Design review of a nanobody against a Cytophagales HPt domain-containing protein

Target: MPENNHKNKSLIESLAELSKDDPAFRKEMDVLFIETLQEFMASFQQGMQQANLDTLSFAIHKIKFAVQIYGIQSLYNEAEKGRQLIQSKRQTPQIVQQMIANVGQLCQQQINQLKQQLGKA

Starting nanobody: QVQLQESGGGLVQPGGSLRLSCIASGRLSSVILLGWFRQVPGKERTFVSGIGIRSGKTYYVNSVKGRFTISRDRAKNTVYLQMNSLKPEDTAVYYCAAITLFPSSGYWGQGTQVTVSS

Predicted starting complex, target first:
Amino acid sequence: MPENNHKNKSLIESLAELSKDDPAFRKEMDVLFIETLQEFMASFQQGMQQANLDTLSFAIHKIKFAVQIYGIQSLYNEAEKGRQLIQSKRQTPQIVQQMIANVGQLCQQQINQLKQQLGKA
Amino acid sequence: QVQLQESGGGLVQPGGSLRLSCIASGRLSSVILLGWFRQVPGKERTFVSGIGIRSGKTYYVNSVKGRFTISRDRAKNTVYLQMNSLKPEDTAVYYCAAITLFPSSGYWGQGTQVTVSS
Repeated sequence: MPENNHKNKSLIESLAELSKDDPAFRKEMDVLFIETLQEFMASFQQGMQQANLDTLSFAIHKIKFAVQIYGIQSLYNEAEKGRQLIQSKRQTPQIVQQMIANVGQLCQQQINQLKQQLGKA
Repeated sequence: QVQLQESGGGLVQPGGSLRLSCIASGRLSSVILLGWFRQVPGKERTFVSGIGIRSGKTYYVNSVKGRFTISRDRAKNTVYLQMNSLKPEDTAVYYCAAITLFPSSGYWGQGTQVTVSS
């Protein structure tokens, strides 16, 4: 049993408390989340292009925590559809490129919204 | 990918002071907060103090406000916790932590014992 499950619940509770009542902490999370989304876009594209399930699973796992905090389930769902497509081995180059574009658009929309909000604060 | 090494713990009388240090190394780009948690045997780790890695803003639980001061030396990648006016209830293992947004949610040092006793 990974010991991090118990520690992760304690850290998640602490992050929730800090972000709920502290706009400056939320700004710090927003900046990091923009960087995390940019890394995710690159990793997702690479995993889809190379049909690499380990890359896809790792990338999707890495973004899951931020998705929970920011409530962007649509990004998680779309990325998981891409992983499932590769797992089924039914992908075509056109479908792969469409899913890369879909995930990229969702990431970029979120990045743009966060940058706009950070610029106003 | 982040490694943390604490030092500075020890035995001190009530009212005394200690300064904890934590050297952080590795990839800090995903870290949003460096800070300290503490754990009494049989209890969960609880947040003590933190510093935002980009903003430098400091955070404290109410029980340590005015007594503890967190600071960071960016050049040395080191976080300090100055603990003044120590009380027996501050006795715990203190862990340096690097809090991130990805699934492990953080990295931990090995811990340093602080004991406040007559």

The site is almost entirely helical. The target offers hydrophobic side chains (L11, L15, L18, F25, M29, L32, F33, F58, F65) alongside charged ones (D22, E28, E35, K62), and the binder meets them with all three CDRs and some framework. Nanobody numbering is sequential, not Kabat or IMGT. Every structure and outcome here is a model prediction, not an experimental result. Each variant is built on and compared with the reference, the best design so far.

L33M/L101V/P103S likely makes a poorer binder than the starting reference. The variant has no reliable pose. Originally, binder L33 rests on target F25, L101 on L32, F33 and A66, and P103 on H61 and K62, so shortening the two CDR3 side chains may remove useful packing.

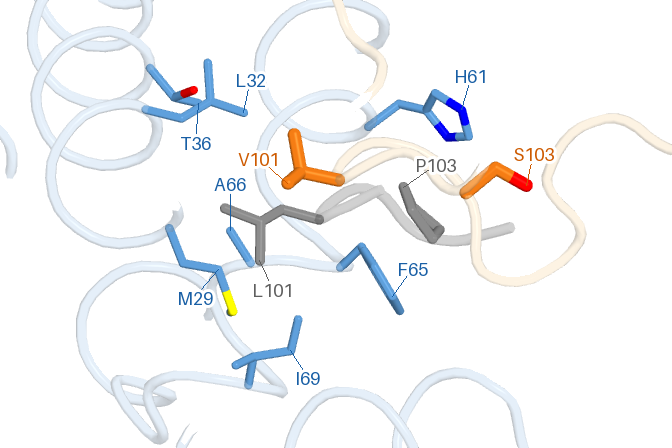
L101V/P103S near target L32, H61 and A66, with old side chains gray, new ones orange and target residues blue. Each close-up shows one of several predicted models, with close polar atoms joined by dashes; only those that persist from model to model count as bonds in the text.

With I53F/P103N, predicted binding stays about the same. The pose shifts: binder F53 gains a backbone hydrogen bond to target E28 and S104 meets F65, while N103 gives up proline's contacts with N8, H61 and K62. Gains and losses may cancel.

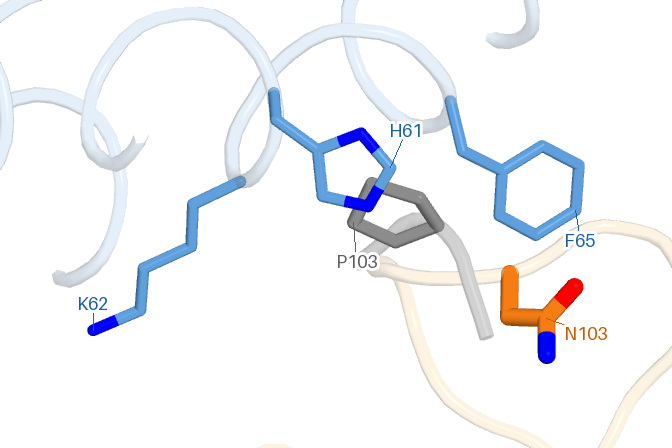
P103N near target H61, K62 and F65.

The binder bearing G52R/R54Y/L101M is predicted to underperform the reference. Its placement is uncertain, but tyrosine cannot reproduce the salt bridge from binder R54 to target E35, one possible cost among these changes.

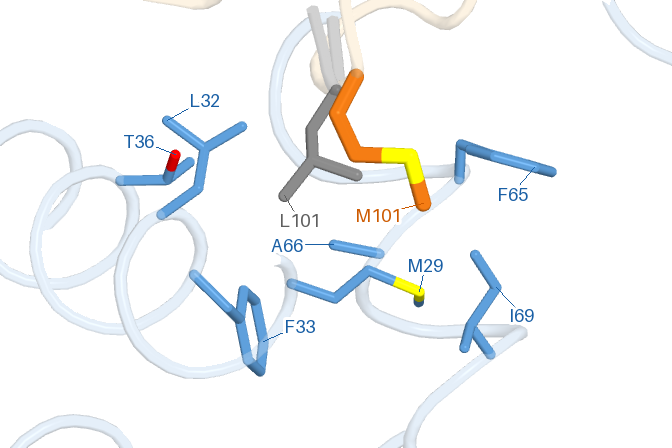
L101M near target L32, F33 and A66.

G52R/L101A/S105Y is likely on par with the reference. Alanine strips most of the binder's L101 side chain, and tyrosine replaces a serine that hydrogen-bonds to target N8. With no dependable pose, the tie is unexplained and is weak evidence that these changes are harmless.

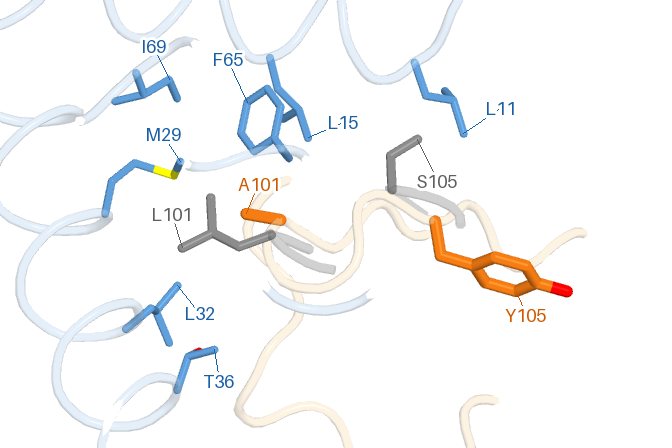
L101A/S105Y near target L11, L32 and F65.

For L33Y/R54A, predicted binding deteriorates. Alanine removes the charge that pairs with target E35, and tyrosine puts a larger group where leucine meets F25. Either could matter, and the model cannot place the variant with confidence.

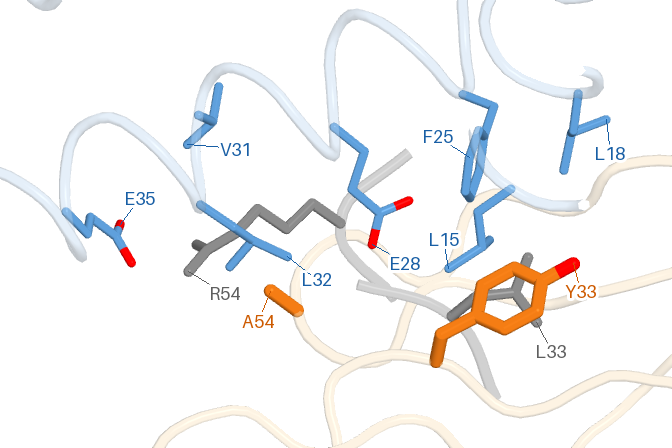
L33Y/R54A near target F25 and E35.

The Y59K/L101F variant is expected to fall below the reference. Again no pose is trustworthy. Lysine lacks the ring that binder Y59 lays against target L18, D22 and F25, and phenylalanine may fit poorly in the space L101 occupies.

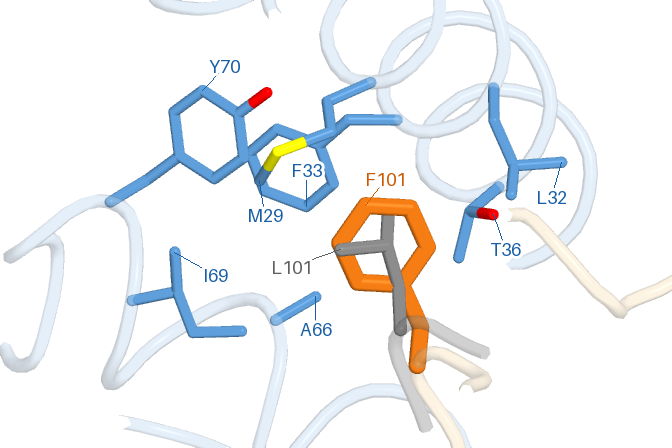
L101F near target L32, F33 and A66.

R54M/S104H likely gives a weaker binder. Its pose is unresolved. Binder S104 only grazes target N8 in the reference, whereas R54 pairs with E35. Methionine keeps much of arginine's length without its charge, so the lost salt bridge is a plausible cause.

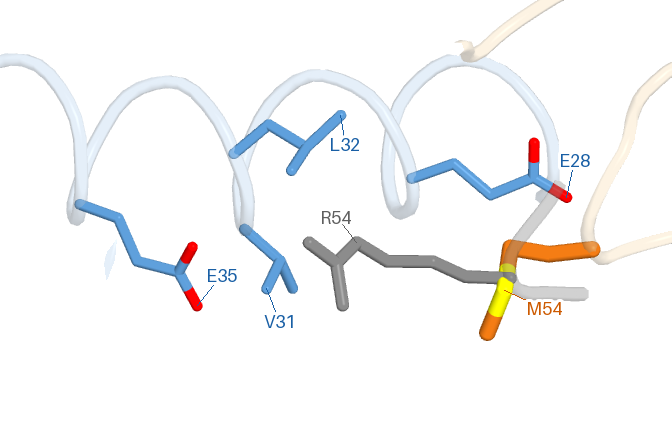
R54M near target E28, V31, L32 and E35.

With I32L/F102I/P103L, predicted binding improves, and this becomes the reference. Binder L32 keeps isoleucine's contacts with target M29 and L32 and adds F25 and E28. I102 still lies against K62, while L103 loses proline's contacts and just brushes F65. Elsewhere, binder Y59 gains a hydrogen bond to target E28 and L101 reaches M29. Fuller packing around F25 and M29 may explain the gain, though no change is isolated.

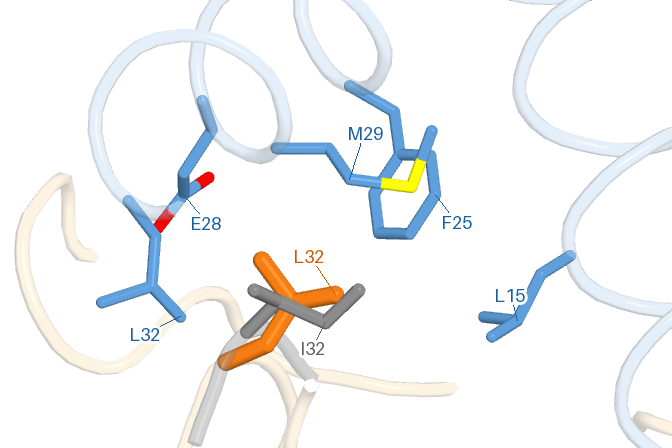
I32L near target F25, E28, M29 and L32.

The binder bearing K57L/S105G is predicted to outperform the reference by a wide margin and replaces it. Binder K57, paired with target D22 at the start, by now only skims A24, as does the leucine. S105 no longer has a steady partner, and glycine lightly touches target L11 and F65. Glycine may let CDR3 settle more easily, but these contacts do not explain so large a gain.

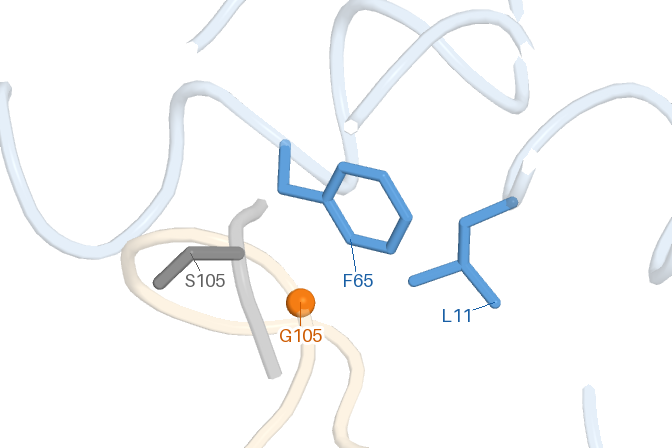
S105G near target L11 and F65, with the old binder laid onto the new pose.

R54P/S55L/I99S likely makes a far poorer binder. Binder P54 and L55 both lie against target E28 and V31, but the salt bridge to E35 and serine's side-chain hydrogen bond to E28 are gone. S99 keeps target L15 and loses L11. The added contacts apparently cannot repay the lost polar pairings and hydrophobic cover.

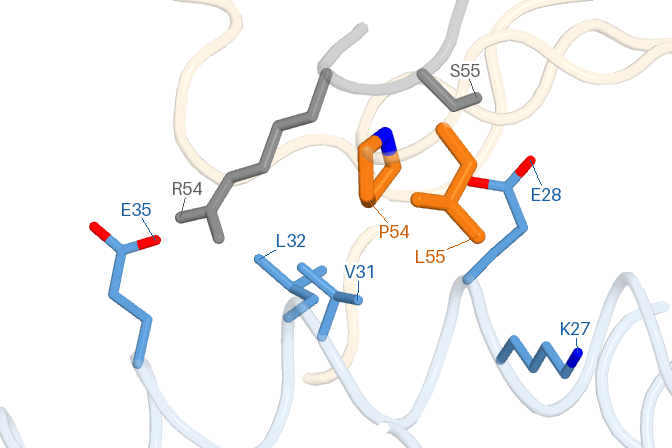
R54P/S55L near target E28, V31 and E35.

For L33Y/Y59N/S104N, predicted binding deteriorates sharply. Binder Y33 adds contact with target L18, and N104 makes a backbone hydrogen bond to N8. N59 hydrogen-bonds to target D22 but loses F25 and the bond to E28, which suggests that a small amide is a poor substitute for the tyrosine ring.

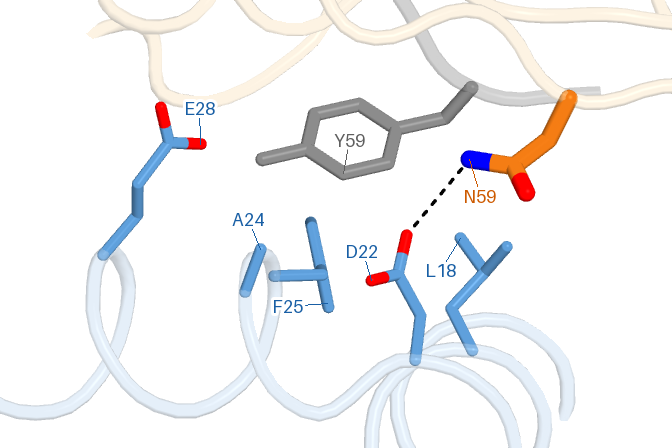
Y59N near target L18, D22, F25 and E28.

The L32P/Y59A variant is expected to fall far below the reference. No reliable pose emerges. Both original binder side chains touch target F25 and E28, so cutting them back probably uncovers that patch, and proline may also distort CDR1.

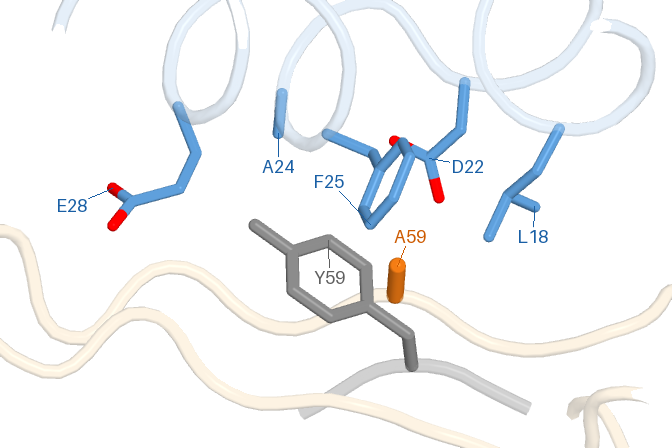
Y59A near target L18, D22, F25 and E28.

I99V/S104D is likely on par with the reference, which stays in place. Binder V99 covers target L11 and L15 as isoleucine does, and D104 remains as peripheral as serine. A slightly smaller hydrophobic residue seems sufficient at 99.

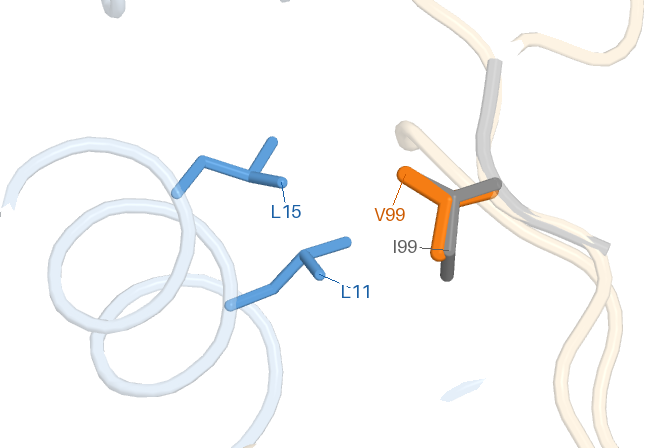
I99V near target L11 and L15.

With S55N/Y59L/T100R, predicted binding declines. Binder N55 and L59 both lose their predecessors' hydrogen bonds to target E28. L59 keeps D22 and F25 but not L18, and binder L33 slips off F25 as L57 moves onto it. R100, like threonine, hardly reaches target F65. The lost bonds to E28 are a likely cost.

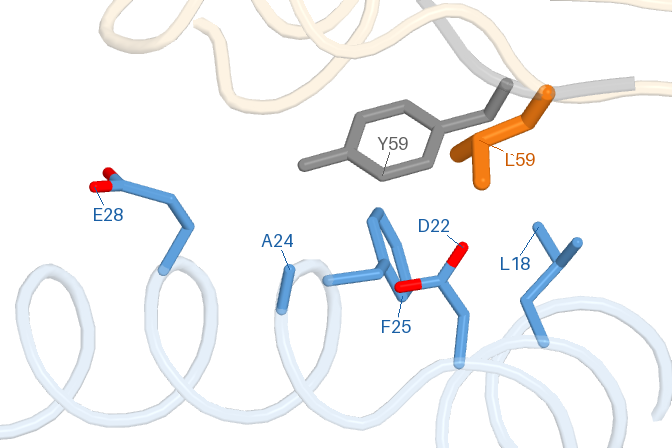
Y59L near target L18, D22, F25 and E28.

The binder bearing S55V/L57W is predicted to underperform the reference badly. W57 makes fuller contact with target A24, and V55 sits against E28 with a backbone hydrogen bond. Valine has no hydroxyl to offer that carboxylate, which may be the problem, though tryptophan's bulk could also contribute.

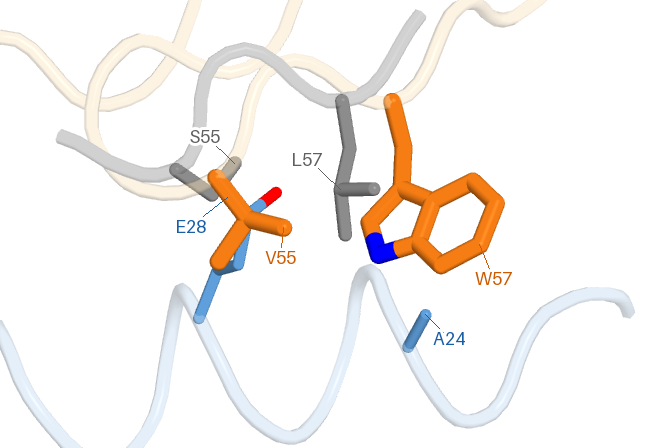
S55V/L57W near target A24 and E28.

S30P/I53N/L103F likely makes a better binder and becomes the reference. Binder positions 30 and 53 remain marginal to target L32 and E28, respectively. L103 by now rests on target K62 with a backbone-to-backbone hydrogen bond, and phenylalanine keeps both while extending to F58 and H61. That added aromatic packing is the most visible explanation, though the other changes may help shape their loops.

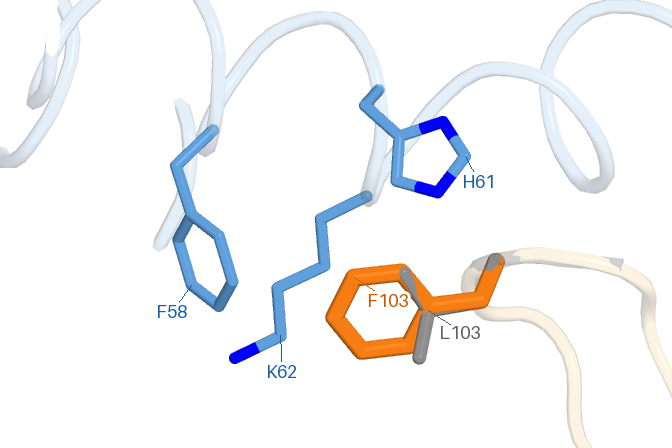
L103F near target F58, H61 and K62.

This last reference is the best design overall. It carries S30P/I32L/I53N/K57L/F102I/P103F/S105G, has a confidently modelled interface, and is predicted to bind far better than the start.

Final nanobody: QVQLQESGGGLVQPGGSLRLSCIASGRLSPVLLLGWFRQVPGKERTFVSGIGNRSGLTYYVNSVKGRFTISRDRAKNTVYLQMNSLKPEDTAVYYCAAITLIFSGGYWGQGTQVTVSS

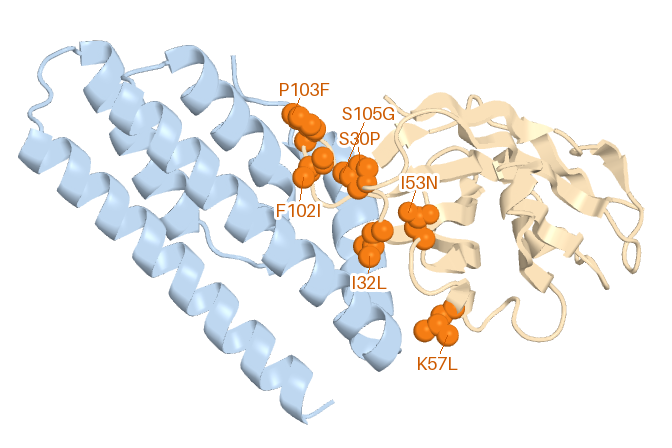
The final complex, with the target pale blue, the binder pale orange and side chains that differ from the start as orange spheres.

The predictions favor broad hydrophobic cover with a few specific polar partners, although every variant combines changes, so single-position preferences are inferences. In the binder, that means leucines at 32 and 33 against target F25, leucine at 101 against M29, L32 and F33, and isoleucine or valine at 99 over L11 and L15. Binder I102 lies along target K62, and an aromatic residue at 103 reaches F58 and H61. Framework F37 and F47 add cover on target L11 and L18. Binder L57 and G105 are worth keeping together, though their benefit is unexplained.

On the polar side, the predictions favor binder R54 for target E35, and the hydroxyls of S55 and Y59 for E28, with the Y59 ring also covering L18 and F25. Every variant that replaces one of these three fares worse. They also argue against serine at 99, proline at 32, tyrosine at 33, and trading those hydrogen bonds or the salt bridge for extra bulk.